Side-chain replacements in a nanobody designed against Srp19

The target was Srp19, a signal recognition particle protein from a Candidatus Bathyarchaeota archaeon. The site comprised one face of a helix, a neighbouring strand and nearby loops.

Target sequence: MRKKRRLVFWPAYFESNNTRGEGRRVPKAQAIRSVSIGELYRAAEELELNPELKPSSAYTKKPWDRTGSVIVNKAKSKTLTTTEIASRIRSNRSKR

Starting nanobody: EVQLVESGGGLVQAGGSLRLSCVASGIGANVEIAAWYRQPPGNERDWVATITSLRTKYADSVKGRFTVSRDNAKNTLYLQMNSLEPEDTATYYCWDLFRNIWGQGTLVTVSS

Folding the sequences together gives this model.
């Protein structure tokens, strides 16, 4: 049996209006303004990560902002997966 | 100011069916990514189904019995619930993931 490990992502990871202390996990140049949980979920879905939603969760660094989170199966490192998700969200925003 | 309004709940006998609606109203009301959740009495909200442009997914407990669909012309999402069981008793909510808004819920009671 192999183990499936899970990764959790919040919209705050990708938010250009956040500092790193506020939870941004990508460089500002790769971040997205006003990212929604729906955009995060869509990006994970398109990357074939089989995402799950957790709607009532709050990111520890922003407990007042109950955006929810997206949970995916770990296929690559969290850093690489974070970068891929950010890139996909940016790509999706550039489409009409 | 977009609002979601669920409807179609009520009292139904076990084995019966109900169709819930979630209507998005307001200027620019277009629901692209949505989910259905339910809250049984005295419990937390549980995931039921998610619908996107790519696919629809269901909780194991409702697979084969519940179907989500949408009518884009009416800005309406539907939850068709068949073969209802007493365990399906809950307040059902729709969630617009892009706007991060929820409806007020519609109560479904399934009697044995």
């Amino acid at each position: 049996m192999r183990k499936k490990r899970r990764l959790v992502f919040w919209p705050a990871y990708f938010e250009s209006n956040n500092t790193r202390g506020e939870g941004r996990r990508v460089p500002k140049a790769q971040a997205i303004r006003s990212v929604s949980i729906g955009e995060l979920y869509r990006a994970a879905e398109e990357l074939e990560l089989n995402p799950e939603l957790k709607p009532s969760s709050a990111y520890t660094k922003k407990p007042w902002d109950r955006t929810g989170s997206v949970i995916v199966n770990k296929a690559k490192s969290k850093t690489l997966t974070t970068t891929e998700i950010a890139s996909r969200i940016r790509s999706n925003r550039s489409k009409r | 100011e977009v609002q979601l309004v669920e409807s179609g709940g009520g009292l139904v006998q076990a084995g019966g069916s109900l169709r819930l609606s979630c209507v998005a109203s307001g200027i620019g009301a277009n629901v692209e990514i949505a989910a259905w959740y339910r809250q049984p009495p005295g419990n937390e909200r549980d995931w039921v189904a998610t619908i996107t442009s790519l696919r629809t997914k269901y909780a194991d407990s409702v697979k084969g019995r519940f179907t989500v669909s949408r009518d884009n012309a009416k800005n309406t999402l539907y939850l068709q619930m068949n073969s209802l069981e007493p365990e399906d008793t809950a307040t059902y909510y729709c969630w617009d993931l892009f706007r991060n808004i929820w409806g007020q819920g519609t109560l479904v009671t399934v009697s044995s």

Residues were numbered sequentially along each chain, without an antibody numbering scheme. All structures and binding changes were computed from modelled interfaces, and none was measured.

The target's helix presented I37, G38, E39, Y41, R42, E45 and E46, with L53 on the strand and P55 in a loop. The nanobody met this surface with all three CDR loops and part of its framework. Every replacement was in the nanobody, and each mutant was compared with the reference, the best design up to that point, initially the starting sequence.

The first mutant carried L97M in CDR3. The leucine had packed against the target's I37, G38, Y41 and L53, with a backbone hydrogen bond to G38. Computed binding went down. Methionine kept all of this except the I37 contact, and the nanobody's F98 came away from G38, so the unbranched chain may have fitted less snugly in this setting.

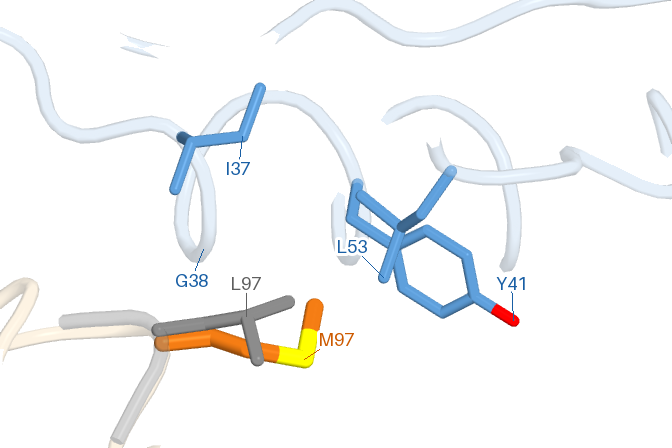
L97M beside target I37, G38, Y41 and L53, with the old side chain gray, the new one orange and target residues blue. Each close-up shows one of several predicted models, with close polar atoms joined by dashes; the discussion ignores those that don't recur across predictions.

R55K and K57D were made together in CDR2. R55 had formed a salt bridge with target E45, while K57 had hydrogen-bonded to target N50 and the P51 backbone. Predicted binding stayed about level, and the reference was kept. The lysine only grazed target Y41 and P51, and the aspartate lay near the like charge of target E52. The pose shifted, however, and new contacts from framework Y37 and W47 to target P55 may have offset the losses.

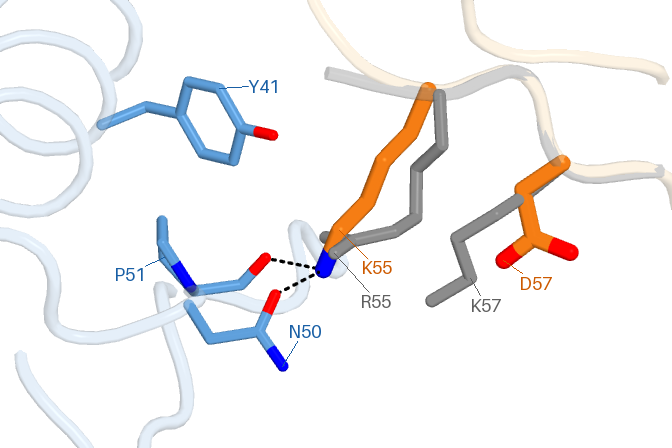
R55K and K57D near target Y41, N50 and P51, with the old binder laid onto the new pose.

The next mutant combined I33K in CDR1 with T50V in CDR2. I33 had rested on target R42, and T50 on target Y41. It was predicted to bind far more weakly, and no reliable arrangement of the complex emerged. A lysine beside R42 could have been repelled, but the loss of the threonine hydroxyl could not be excluded as a cause.

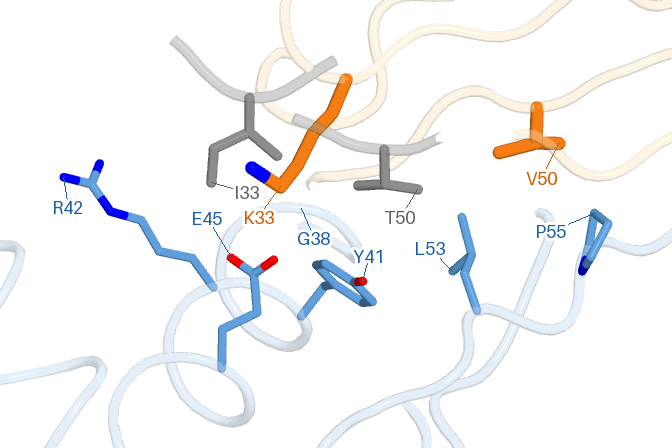
I33K and T50V with target G38, Y41, R42 and E45.

S53P replaced a CDR2 serine that had no consistent contact with the target. The mutant was predicted to bind more tightly and became the reference. Proline made no lasting contact either, but the nanobody's R55 gained a salt bridge to target E48. Meanwhile its E32, L97 and F98 lost contact with target R42, I37 and G38, respectively. Proline restricts the backbone, so it may have held CDR2 in a shape suited to the site.

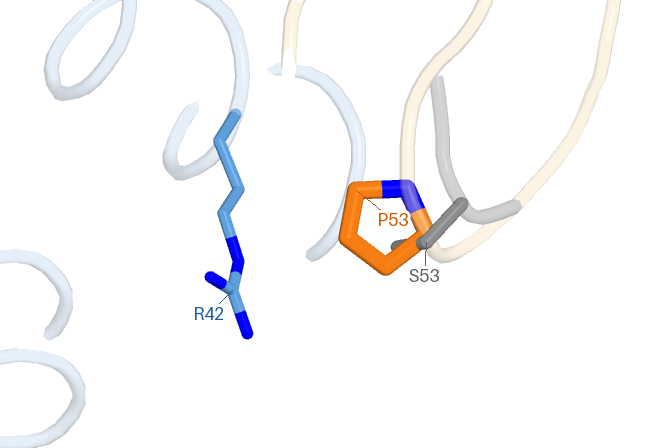
S53P near target R42.

T52E and R55L were then tested as a pair. T52 had packed against target Y41 and E45 and hydrogen-bonded to the latter, and R55 had paired with target E45 and E48. Computed binding fell. The new glutamate touched only Y41, the leucine only E45, and the nanobody's L54 left the helix, although its K57 picked up a salt bridge to E45. Adding a negative charge and removing a positive one probably suited this acidic patch poorly, but the two effects were not separated.

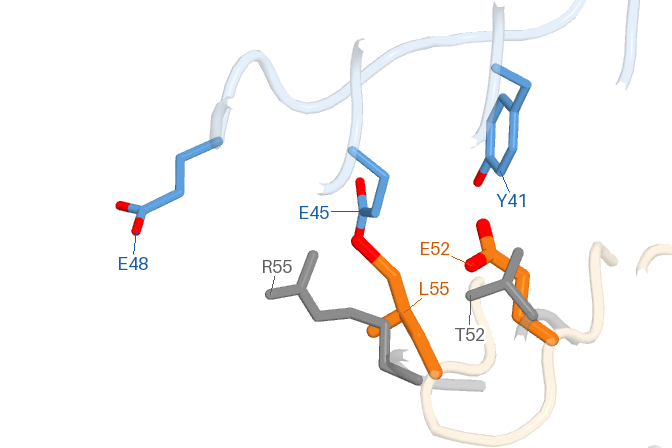
T52E and R55L with target Y41, E45 and E48.

K57R exchanged the lysine that hydrogen-bonded to target N50 and the P51 backbone for another basic residue. There was no appreciable change in predicted binding, and the replacement was not adopted. Arginine kept the N50 bond and lost the one to P51, while the nanobody's L97 regained target I37. The two basic side chains appeared to serve about equally.

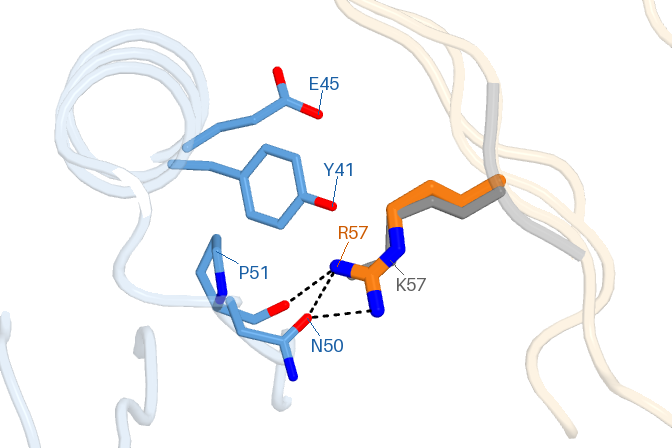
K57R with target Y41, E45, N50 and P51.

R55I put a branched hydrophobic residue in place of the arginine bridging target E45 and E48. Computed binding dropped sharply, and the nanobody could not be placed with confidence. Isoleucine cannot pair with either glutamate, and its branching close to the backbone may also have disturbed the loop.

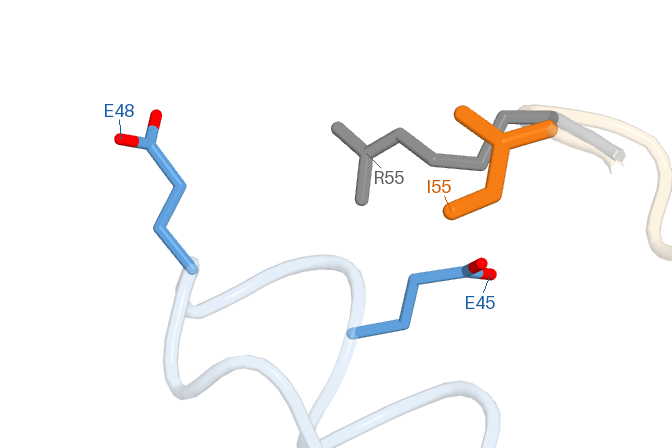
R55I beside target E45 and E48.

In CDR3, N100W replaced an asparagine that only brushed target R66 and T67. This mutant was predicted to bind much more weakly. With no dependable model of the complex, the cause was uncertain, though the large indole may have lacked room against the target's loops.

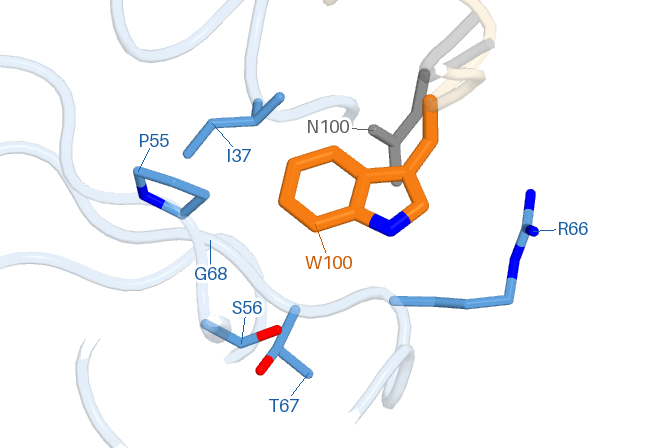
N100W near target P55, S56, R66 and T67.

F98Y added a hydroxyl to the CDR3 ring that lay against target E39. Computed binding was essentially unchanged, so the reference stood. Tyrosine still packed there and added hydrogen bonds with target R96 and, through a backbone group, target S36. Such bonds may have been worth little more than the bonds to water that they displaced.

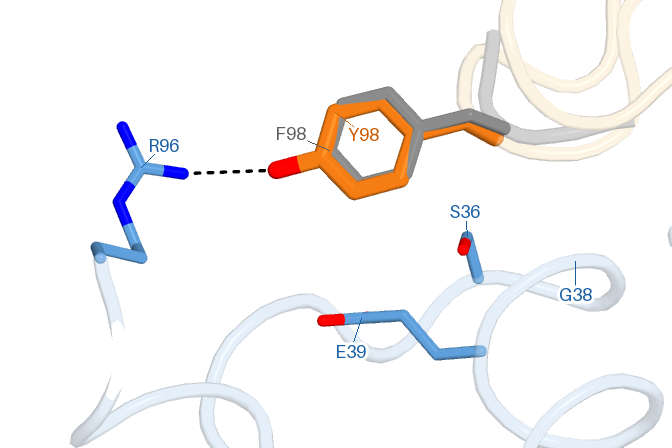
F98Y with target S36, G38, E39 and R96.

F98L exchanged the same ring on target E39 for an aliphatic side chain. Predicted binding held steady, and phenylalanine was retained. Leucine covered both G38 and E39 of the target, suggesting that modest packing sufficed here and aromaticity was dispensable.

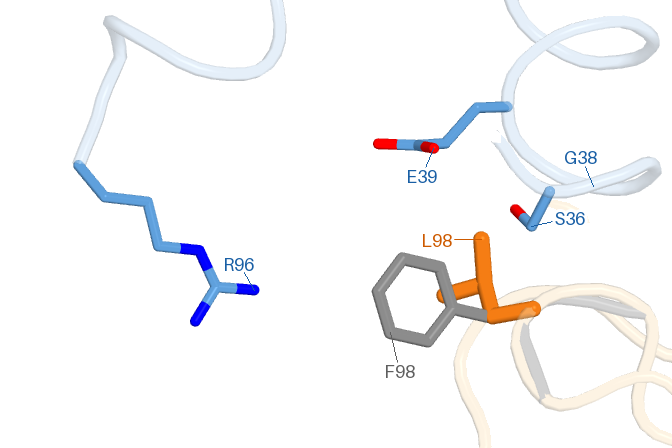
F98L with target S36, G38, E39 and R96.

R55N substituted a short, neutral polar residue for the arginine paired with target E45 and E48. The mutant was predicted to bind more weakly. Asparagine scarcely reached E45 and made neither salt bridge. Together with the isoleucine result, this suggested that length and positive charge mattered in this pose, and that polarity alone was insufficient.

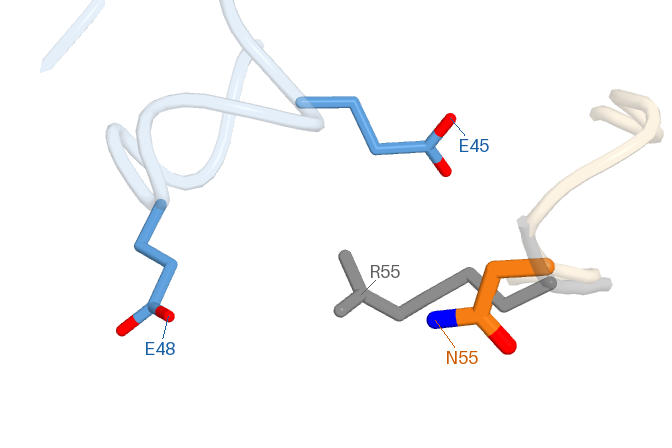
R55N beside target E45 and E48.

K57R and L97M were next combined. In the reference, K57 bonded to target N50 and P51, and L97 lay on target G38, Y41 and L53. Computed binding went up, and both replacements entered the reference. Arginine held N50, methionine reproduced the leucine's contacts, including the backbone bond to G38, and the nanobody's P53 now touched target R42. The contacts did little to explain the gain. K57R alone had been neutral and L97M unfavorable before S53P, so methionine's value apparently depended on the accompanying CDR2 residues.

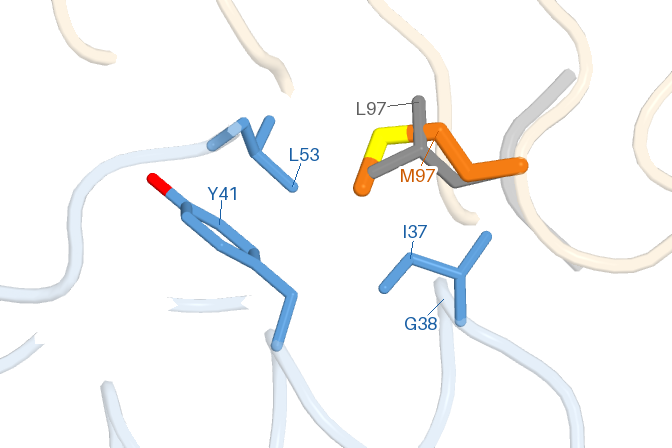
L97M, one replacement of the pair, with target I37, G38, Y41 and L53.

L54V shortened a CDR2 leucine that lay across target E45 and E46. Weaker binding was predicted. Valine still touched both, but the neighbouring R55 of the nanobody stopped packing against E45. The altered shape may have shifted the loop a little, though the contacts gave only a thin explanation.

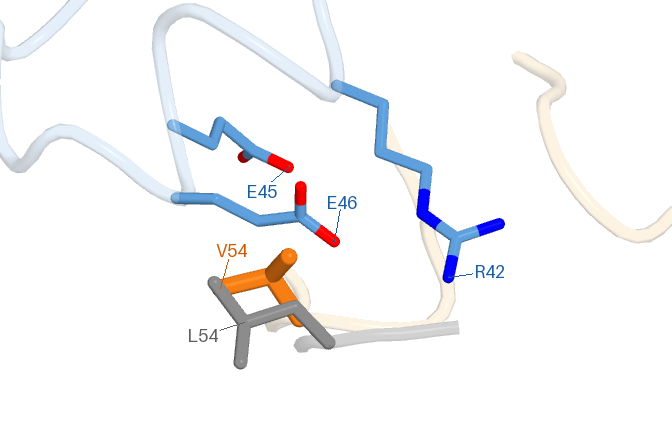
L54V with target R42, E45 and E46.

T52I removed the hydroxyl of the threonine that packed on target Y41 and E45 and hydrogen-bonded to E45. The mutant was predicted to bind more tightly and took over as the reference. Isoleucine spanned target Y41, R42 and E45. The nanobody's R57 gained a salt bridge to E45 and its R55 a hydrogen bond to that residue's backbone, while its L54 lost touch with the helix. A larger nonpolar group probably fitted the ring and the aliphatic stems of these target residues, leaving the E45 carboxylate to the arginines.

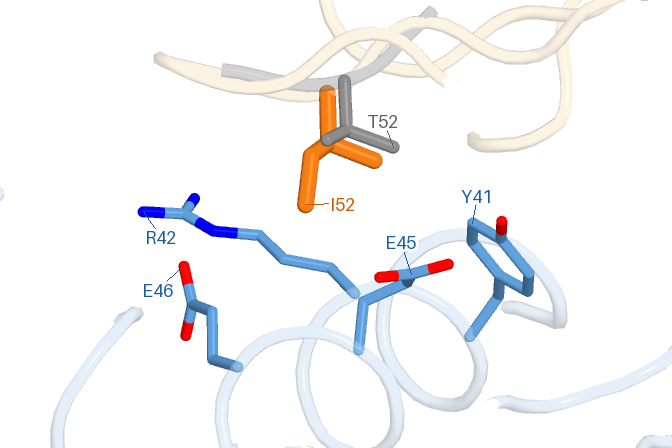
T52I with target Y41, R42, E45 and E46.

P53L replaced the CDR2 proline, which by then rested against target R42. A large fall in computed binding followed. Leucine also touched R42, but the nanobody's I33 lost that residue, its I52 lost target E45, and its R55 lost the backbone bond there. As with the original serine, the more flexible backbone may have supported the loop less well, and leucine's bulk may have added to the disturbance.

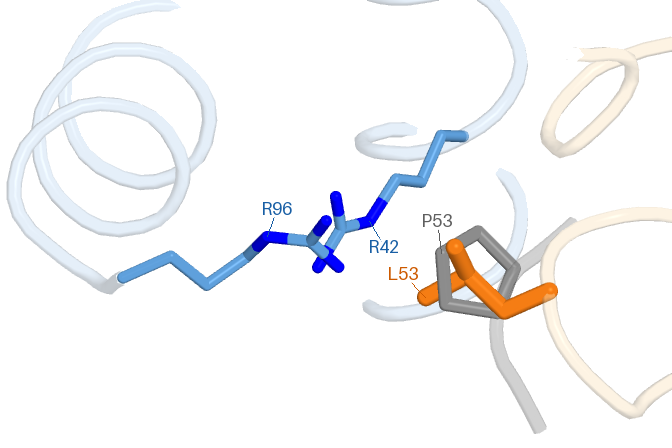
P53L near target R42 and R96.

M97I changed the methionine that packed on target G38, Y41 and L53 and made the backbone hydrogen bond to G38. Predicted binding was far weaker. Isoleucine touched G38 and Y41 but lost L53 and the backbone bond, and the nanobody's I52 and P53 came off target R42. Leucine and methionine had both kept that bond, so branching at the beta carbon was a plausible cause.

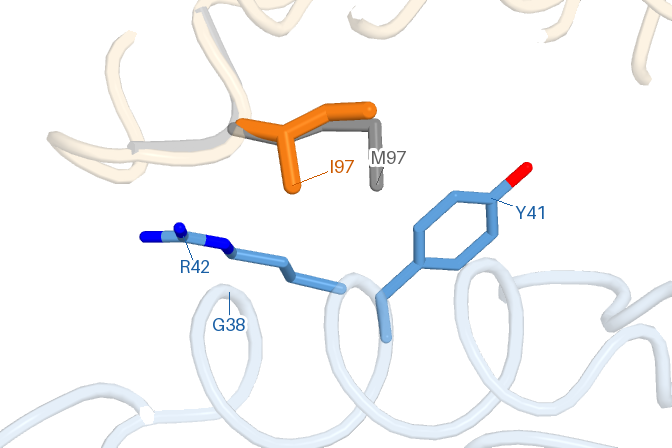
M97I with target G38, Y41 and R42, with the old binder laid onto the new pose.

I33D introduced a carboxylate where isoleucine had covered target G38 and R42. Computed binding went down steeply. The aspartate formed a salt bridge with R42, as did the nanobody's E32, but the packing on G38 was gone. The charge pairs apparently could not repay the loss of nonpolar cover and the cost of drawing a carboxylate out of water.

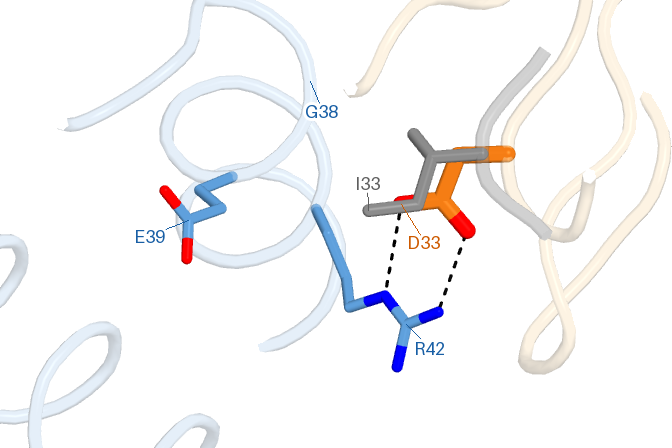
I33D with target G38, E39 and R42.

I33V was paired with R57K. I33 had packed on target G38 and R42, and R57 had lain against target E45 in a salt bridge. The pair was predicted to bind more weakly. Lysine preserved the E45 interactions and added a hydrogen bond to target N50, whereas valine reached G38 but not R42. The shortened side chain was therefore the likelier cause.

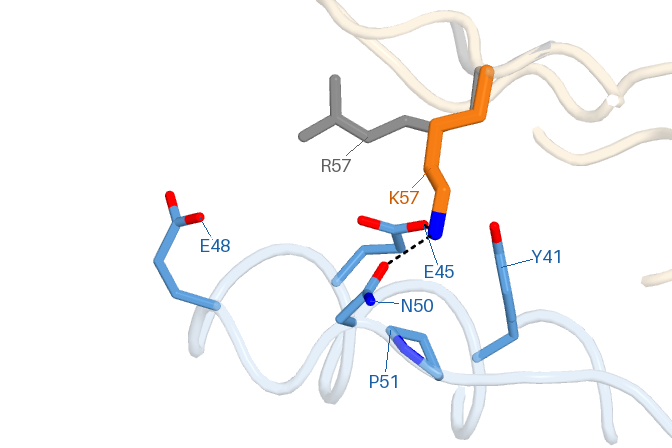
R57K, one replacement of the pair, with target Y41, E45, E48 and N50.

R57K was also made alone, again replacing the arginine paired with target E45. Computed binding remained about the same, and arginine stayed in the reference. Lysine kept both the packing and the salt bridge. This pointed to I33V as the source of the preceding loss.

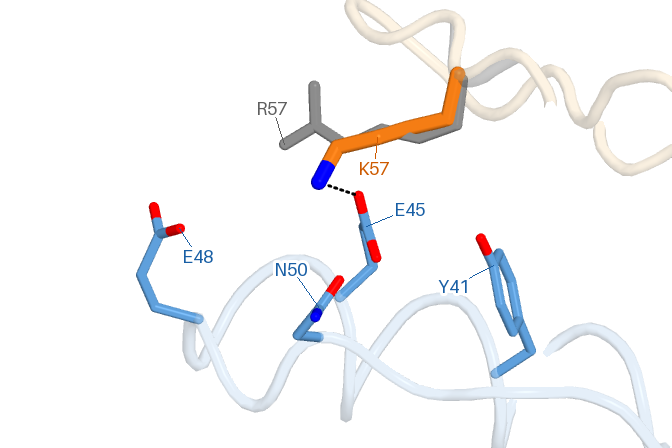
R57K with target Y41, E45, E48 and N50.

The best design overall carried T52I, S53P, K57R and L97M. It was predicted to bind far more tightly than the starting nanobody, with a confidently modelled interface.

Final nanobody: EVQLVESGGGLVQAGGSLRLSCVASGIGANVEIAAWYRQPPGNERDWVATIIPLRTRYADSVKGRFTVSRDNAKNTLYLQMNSLEPEDTATYYCWDMFRNIWGQGTLVTVSS

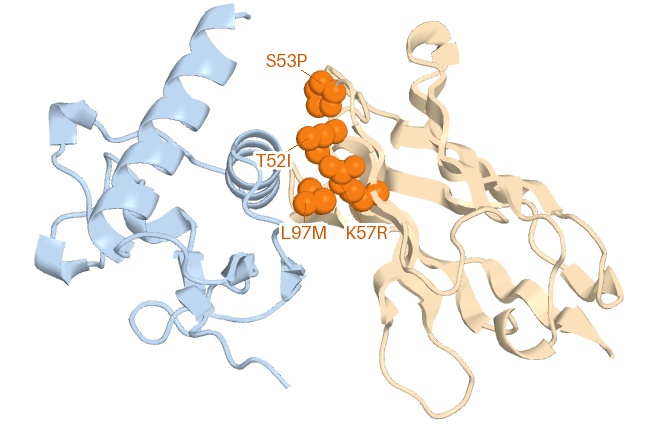
The final complex, with the target pale blue, the nanobody pale orange and side chains differing from the start as orange spheres.

Overall, the predictions favored nonpolar cover over the target's G38, Y41 and R42, bordered by positive charge facing its E45 and E48. In the nanobody, that meant isoleucine at 33 and 52, proline at 53, arginine at 55, and arginine or lysine at 57. Position 97 needed to reach target L53 while keeping its backbone bond to G38, and methionine was preferred only alongside the altered CDR2. Leucine was preferred to valine at 54, while 98 accepted phenylalanine, tyrosine or leucine. The nanobody's W95 lay on target I37, L53 and P55, with its Y37 and W102 also on P55, but these were never varied.

The predictions argued against charge or a shorter side chain at 33, a neutral residue at 55, leucine at 53, isoleucine at 97 and tryptophan at 100. Extra hydrogen bonds and salt bridges did not reliably raise computed binding, especially when they came at the expense of close packing on the helix.